# Shaping a nanobody against an MSMEG_0570 family protein

The target is a bacterial protein of the MSMEG_0570 family, or possibly one domain of it. Its binding site combines helices, strands and loops from both ends of the chain.

Target sequence: MPDVLFDVRWPDGSTQSFYSPSLIVKDYFEAGAQYSLDDFLARTRECMTIADERVRAKYGIGCSESAMTLAGVEYGVRRFTARADAGEPDPGAGKVTVERFRSWGAPPA

Starting nanobody: QLQLVESGGGLVQAGGSMRLSCAASRNGLFDITGWHRQAPGKQRELVAKISFERPHPADSVKGRFTISRDNTKNTVYLQMNSLKVEDTAVYYCAALDLSNVIFYWGQGTQVTVSS

The predicted pose of the binder on its target:
Amino acid sequence: MPDVLFDVRWPDGSTQSFYSPSLIVKDYFEAGAQYSLDDFLARTRECMTIADERVRAKYGIGCSESAMTLAGVEYGVRRFTARADAGEPDPGAGKVTVERFRSWGAPPA
Amino acid sequence: QLQLVESGGGLVQAGGSMRLSCAASRNGLFDITGWHRQAPGKQRELVAKISFERPHPADSVKGRFTISRDNTKNTVYLQMNSLKVEDTAVYYCAALDLSNVIFYWGQGTQVTVSS
Repeated sequence: MPDVLFDVRWPDGSTQSFYSPSLIVKDYFEAGAQYSLDDFLARTRECMTIADERVRAKYGIGCSESAMTLAGVEYGVRRFTARADAGEPDPGAGKVTVERFRSWGAPPA
Repeated sequence: QLQLVESGGGLVQAGGSMRLSCAASRNGLFDITGWHRQAPGKQRELVAKISFERPHPADSVKGRFTISRDNTKNTVYLQMNSLKVEDTAVYYCAALDLSNVIFYWGQGTQVTVSS
């Protein structure tokens, strides 16, 4: 099955990469677009559920990769939600940027 | 830190079999390990990956190639059966550590299938 990485920028400017075992993530996010923390989490939950269903349909068992990606996104969203609740400044206005998608990469030159 | 070492490539006659090995230099395999190949003039393509314990062969090799994992040896294998001249390529081992989303690649091993 084709897979893809998506690179995000958190509200504080830090970056993180996530793995999707399915290209479905490209239907839920647009490269260069920004999303609220809640919207980013909701979209990730939806597309990771579909990715897990596709793996189950093909192999009869669930997809740990989808669960790990969702857990990583949940952790990041909770971190920035907690900072906002504590009154910390948020130069990104609580937005997450999906910067790009990358294929499971080519080897080093 | 982690290094992947490929072995088992070489020359084989069409219809024959060959097993490639990909050994990790440290204990514990990564969450996803797989094989890609690149034939002359073609783009690199995924041949098979094993996600945790789930094998995922590409459609082009399904039924002929089997990917497996031996955690006691920190090794992933690609068993290639019923080889065709079209399988001639450099085969690269790759691993993805999902905790950091870091890729590791081997140097490649040549597989040549003669008619």

The target's helices present Lys58, Tyr59 and Glu65, its strands Leu5 and Tyr19, and its loops Met1, Asp3 and a tail carrying Trp104. The binder meets them with its framework and three variable loops, CDR1 to CDR3. Residues are numbered sequentially along each chain, without an antibody scheme.

All structures and outcomes here are computed, and none has been checked by experiment. Each step is compared with the baseline, the best design so far.

## CDR3, the target's tail and the neighbouring loops

Problem: What do I102T and F103S do together in CDR3?

Solution: The design is predicted to bind better and becomes the baseline. Binder Phe103 packs against target Leu5 and Trp104, whereas serine hydrogen-bonds to the Trp104 backbone. Binder Leu46 loses its contact with that tryptophan, and position 102 has no lasting contact in either form. The new bond may explain the gain, but neither change is tested alone.

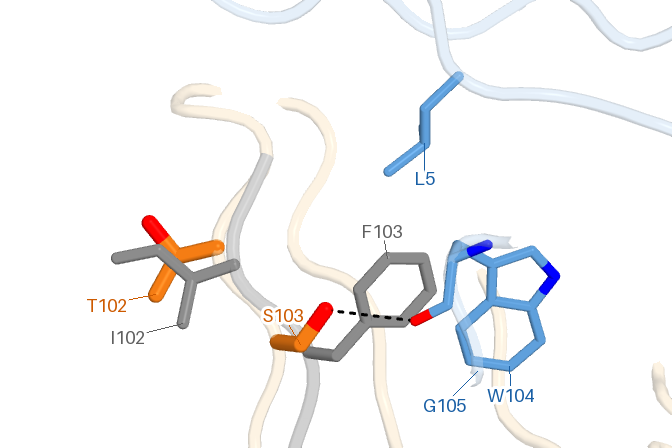
F103S and I102T with target Leu5, Trp104 and Gly105; old side chains are gray, new ones orange and target residues blue. Dashes in these pictures mark polar contacts in a single prediction; the discussion ignores those that don't recur across predictions.

Problem: How does T33N in CDR1 fare alongside P55I in CDR2?

Solution: The predicted effect is strongly negative, so the baseline stays. Binder Thr33 grazes target Trp104, and Pro55 makes a backbone hydrogen bond to target Tyr59. The variant cannot be placed reliably on the target. Proline's rigidity may help shape CDR2, though either change could be responsible.

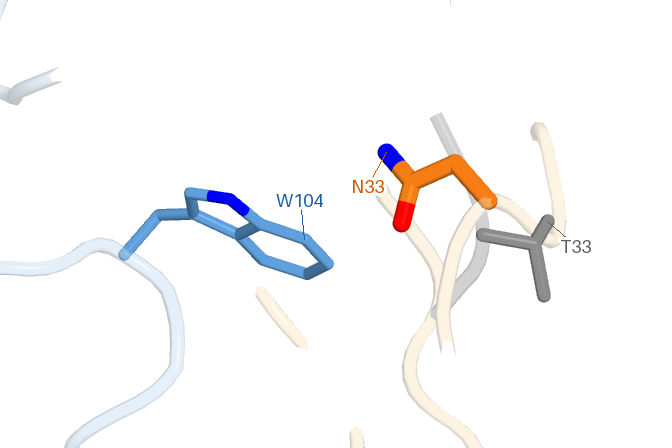
T33N beside target Trp104, with the variant laid onto the baseline pose.

Problem: What follows from A94E at the base of CDR3?

Solution: This change is predicted to be harmful and is dropped. Binder Ala94 only brushes target Trp104, while glutamate packs against it and hydrogen-bonds to both it and the target's Gly105 backbone. Taking a charged group out of water may cost more than those bonds repay.

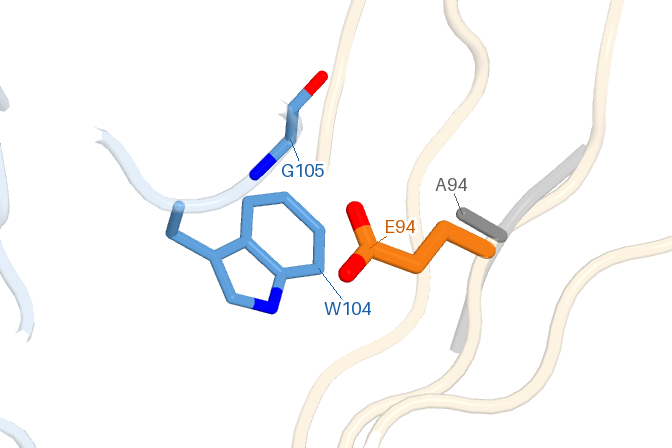
A94E with target Trp104 and Gly105.

Problem: Does removing a CDR3 charge with D97N matter?

Solution: Predicted binding is about the same, and the change is not kept. Neither side chain holds a contact with the target. Elsewhere, binder Ala94 gains packing against target Trp104, while binder Trp105 loses it against target Pro107.

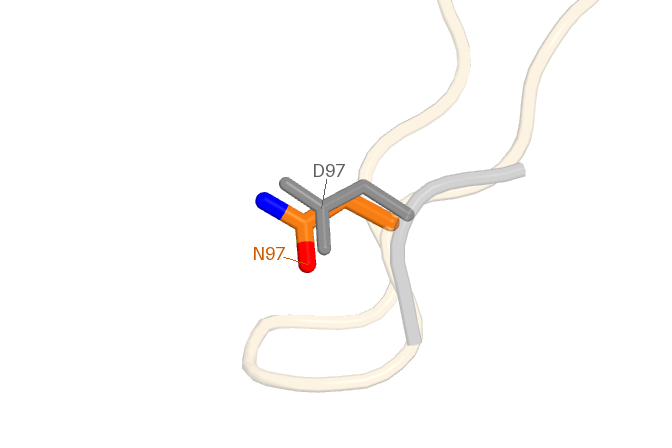
D97N, with no target residue near enough to draw.

## CDR2 at the helical face

Problem: What happens when H56D adds an acid to CDR2?

Solution: It is predicted to be helpful and joins I102T and F103S in the baseline. Binder His56 packs against target Met1 and Tyr59, hydrogen-bonding to Tyr59 and the Met1 backbone. Aspartate preserves all this and adds a salt bridge to target Lys58, a likely source of the gain. Binder Arg44 also gains a bond to the target's Gly105 backbone, and binder Ala94 now packs against target Trp104.

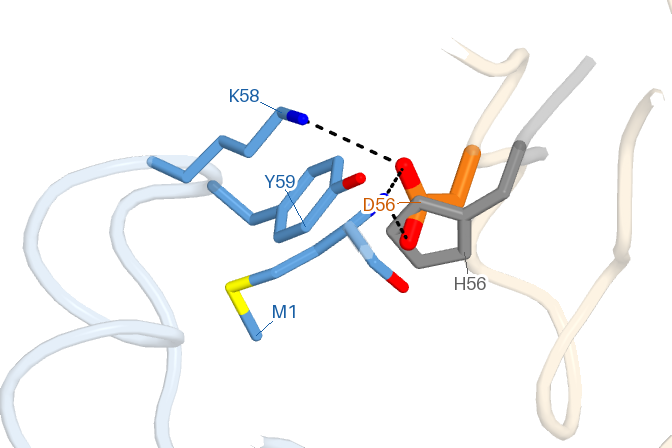
H56D with target Met1, Lys58 and Tyr59.

## Around the target's Trp104

Problem: How does an aromatic ring do at the CDR3 base, with A94Y?

Solution: The variant is predicted to bind far worse and is discarded. Tyrosine lies against target Trp104 as alanine does, but binder Lys49 loses its packing there, and binder Arg44 and Ser103 lose their bonds to the tail's backbone. The ring probably crowds the tail away from these partners.

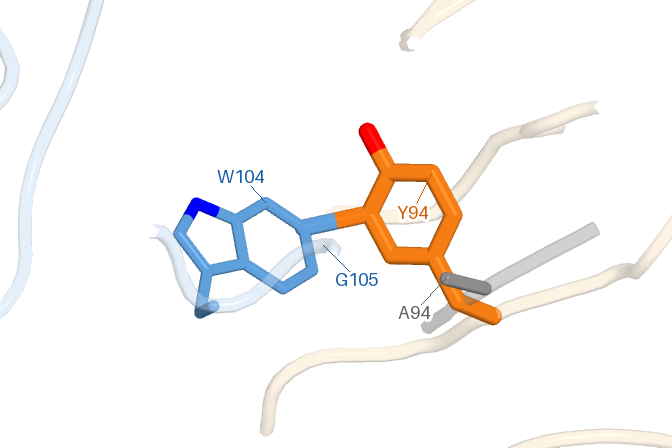
A94Y with target Trp104 and Gly105.

Problem: What about R54V in CDR2 combined with A94W in CDR3?

Solution: The pair is predicted to be very harmful, and neither is kept. In the baseline, binder Arg54 rests on target Tyr59 and forms a salt bridge with Glu65, while binder Ala94 meets target Trp104. No dependable pose emerges for the variant. Lost charge, added bulk or both could be the cause.

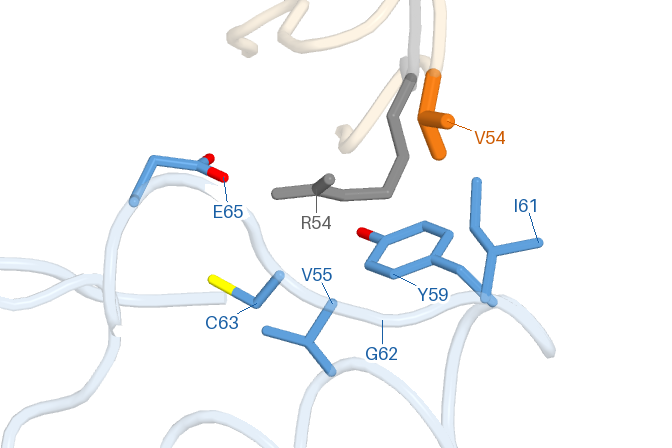
R54V laid onto the baseline pose, with target Val55, Tyr59, Ile61 and Glu65 among the residues drawn.

Problem: What does G34L do in CDR1?

Solution: It is predicted to be harmless but no real gain, so glycine stays. Binder Gly34 hardly reaches target Trp104, whereas leucine packs against both Trp104 and Gly105. Binder His36 trades its Trp104 packing for a bond to the Gly105 backbone, binder Arg44 loses its bond there, and binder Lys49 loses packing against target Asp3. Gains and losses seem to cancel.

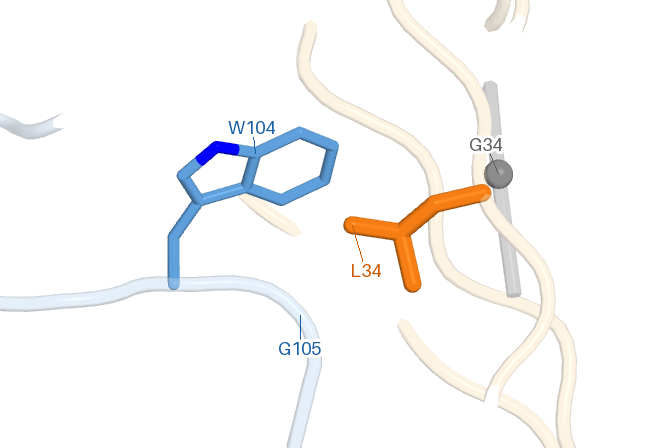
G34L with target Trp104 and Gly105.

## CDR2 between the target's Met1 and Glu65

Problem: How does CDR2 respond to F52G plus P57Y?

Solution: The predicted effect is negative, and the baseline holds. Binder Phe52 covers target Ser64 and Glu65, contacts that glycine cannot maintain. Binder Pro57 has no stable contact, and tyrosine only skims target Met1, whose backbone bond to binder Lys49 disappears. Losing the phenyl ring is a plausible cause, though this step cannot separate the changes.

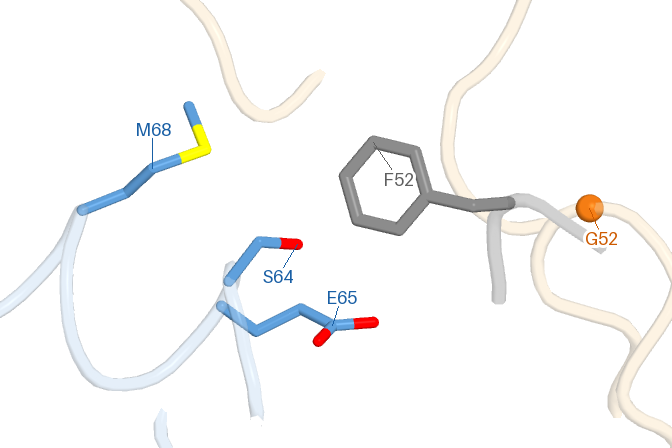
F52G with target Ser64, Glu65 and Met68.

Problem: What comes of D56Y in the same loop?

Solution: This design is predicted to bind worse, so aspartate remains. Tyrosine still packs against target Met1 and Tyr59, but gives up both hydrogen bonds and the salt bridge to target Lys58. Polar partners appear to matter here beyond packing alone.

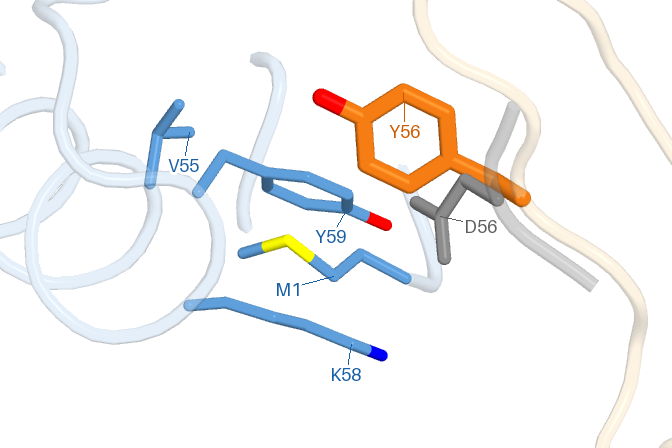
D56Y with target Met1, Val55, Lys58 and Tyr59.

Problem: And what of S51N with P57V, both in CDR2?

Solution: The predicted effect is neutral, and neither is carried forward. Binder Ser51 scarcely meets target Glu65, while asparagine packs against it and hydrogen-bonds to it and to target Tyr19. Binder Val57 brushes target Met1, against which binder Leu46 and Lys49 now pack. Perhaps offsetting this, Lys49 loses its Met1 bond and Trp104 packing, and binder Asp56 loses its bond to target Tyr59.

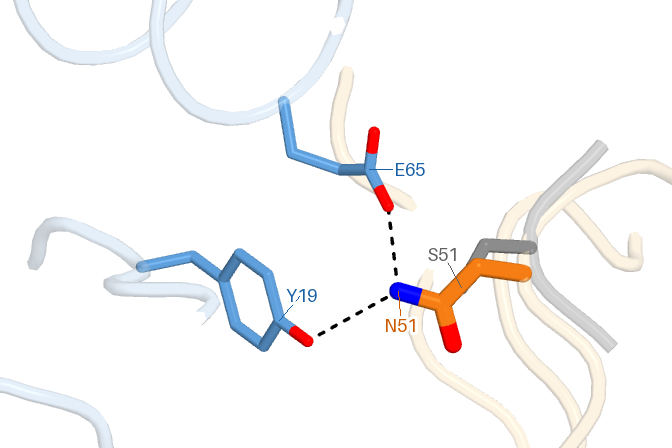
S51N with target Tyr19 and Glu65.

## The target's Tyr19, Trp104 and their surroundings

Problem: What is the effect of L96G in CDR3?

Solution: It is predicted to be very harmful and is set aside. Binder Leu96 spans target Tyr19 and Trp104, while glycine keeps only a faint touch on the latter. Binder Phe52 gains packing against target Met68, but the binder's Asp56 salt bridge and the tail bonds from its Arg44 and Ser103 vanish. Leucine's hydrophobic bulk likely steadies the wider interface.

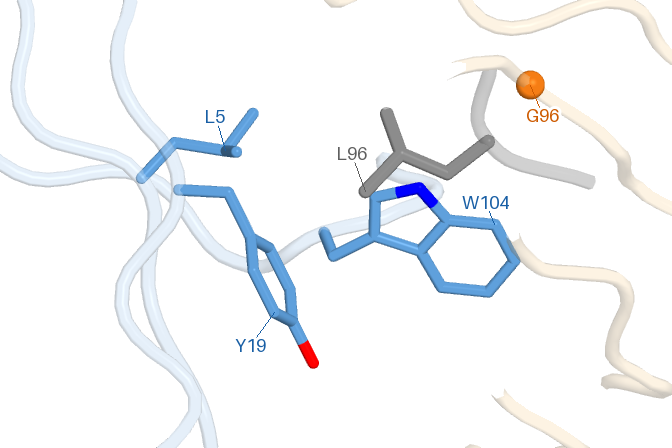
L96G with target Leu5, Tyr19 and Trp104.

Problem: How does S51R fare in CDR2?

Solution: The binder is predicted to bind worse, and serine stays. In place of serine's slight touch on target Glu65, arginine hydrogen-bonds to the target's Pro21 backbone. Binder Arg44 swaps its Gly105 bond for packing against target Pro107, while binder His36 and Asp56 lose packing against target Trp104 and Met1, respectively. Accommodating the long side chain may disturb the fit.

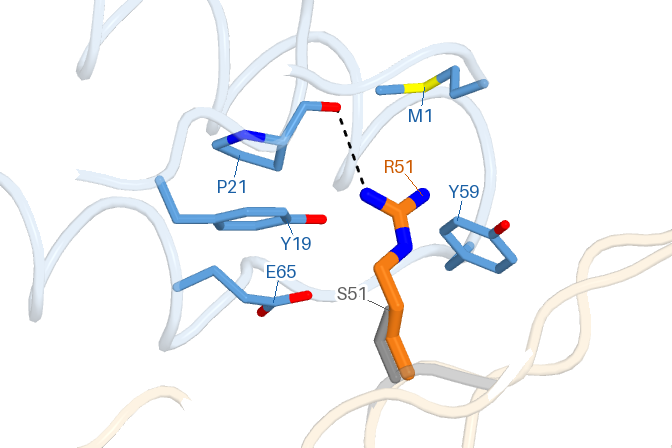
S51R with target Met1, Tyr19, Pro21, Tyr59 and Glu65.

Problem: What does the CDR2 change P57Y do alone?

Solution: It is predicted to be harmless, with no gain to keep. Unlike proline, tyrosine grazes target Met1. Binder Lys49 loses its Met1 bond, and binder Asp56 its packing against target Tyr59. This points to F52G as the likelier cause of the earlier pair's decline.

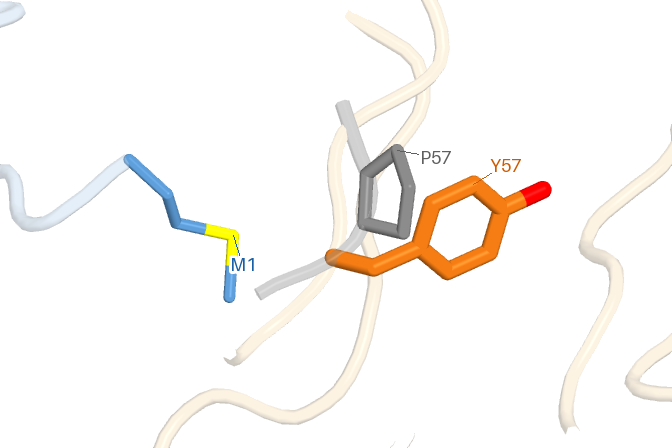
P57Y with target Met1.

Problem: Does T33I in CDR1 make a difference?

Solution: Predicted binding is essentially unchanged, and the baseline stands. Both side chains sit at the fringe of target Trp104, and binder His36 gains a hydrogen bond to target Ser103. Threonine's hydroxyl seems dispensable, which casts suspicion on P55I in the earlier pair without clearing T33N.

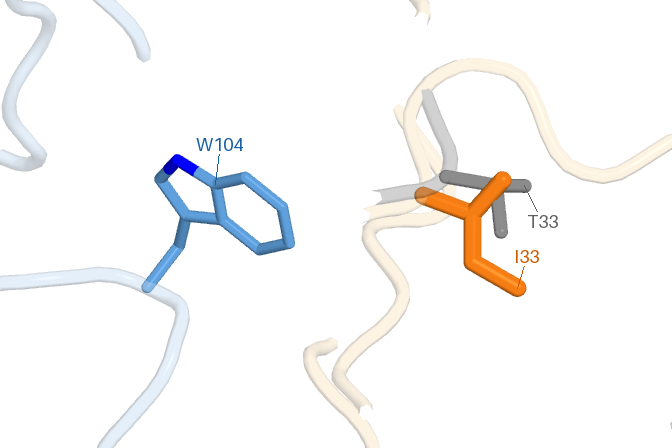
T33I with target Trp104.

Problem: What happens with S51G in CDR2?

Solution: The predicted effect is negative, so the change is dropped. Glycine, like serine, has only marginal contact with target Glu65, so local contacts do not explain the result. Farther away, binder Asp56 loses its salt bridge and binder Ser103 its bond to the target's tail, possibly because the loop becomes more flexible.

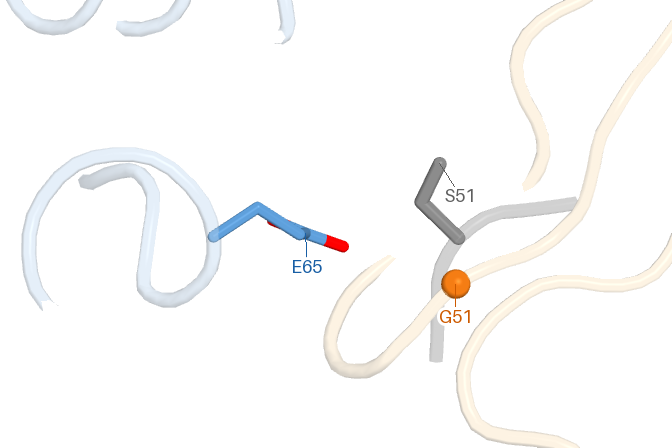
S51G with target Glu65.

Problem: How does CDR3 take L96E?

Solution: The variant is predicted to bind far worse, and leucine stays. The pose shifts, and where leucine packs against target Tyr19 and Trp104, glutamate packs against Leu5 and Trp104, hydrogen-bonds to Trp104 and forms a salt bridge with target Arg102. Binder His36, Leu46 and Ser51 gain contacts, while Arg44 and Lys49 lose some. Taken with L96G, this suggests the position needs both bulk and nonpolar character.

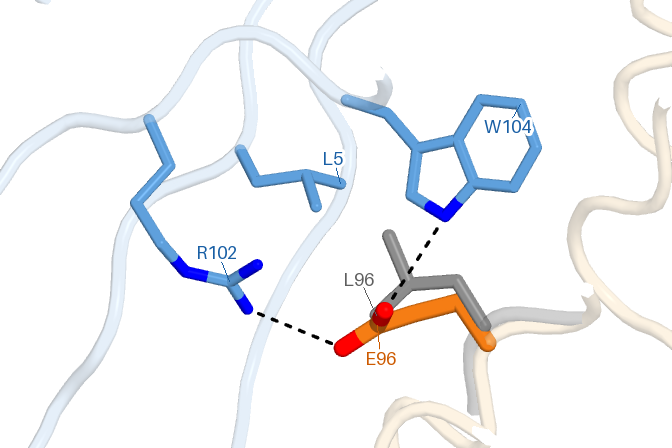
L96E with target Leu5, Arg102 and Trp104, the old binder laid onto the new pose.

## The whole interface

The best design carries H56D, I102T and F103S. It is predicted to bind far better than the starting nanobody, with moderate confidence in the modelled interface.

Final nanobody: QLQLVESGGGLVQAGGSMRLSCAASRNGLFDITGWHRQAPGKQRELVAKISFERPDPADSVKGRFTISRDNTKNTVYLQMNSLKVEDTAVYYCAALDLSNVTSYWGQGTQVTVSS

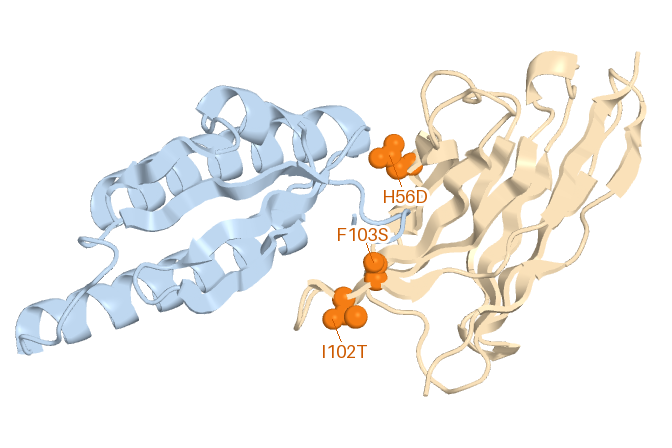
The final complex, with the target pale blue, the binder pale orange and side chains that differ from the start as orange spheres.

The predictions favor a hydrophobic centre against target Tyr19 and Trp104, supplied by binder Leu96 with Ile32 and Leu98 alongside. Binder position 94 does best as a small alanine. Along the target's tail, the favored design offers hydrogen bonds to the backbone from binder Arg44 and Ser103, although that serine is only tested together with Thr102.

In CDR2, the predictions favor aspartate at 56 facing target Lys58, probably an aromatic ring at 52, and a modest polar side chain at 51. Binder Lys49 and Arg54 complete the modelled charge pairing with target Asp3 and Glu65. The changes to avoid are bulk or negative charge at 94, glycine or glutamate at 96, tyrosine at 56, and glycine or arginine at 51. Extra contacts alone are a poor guide, since this target is predicted to favor those that leave the surrounding fit intact and keep acids out of its hydrophobic centre.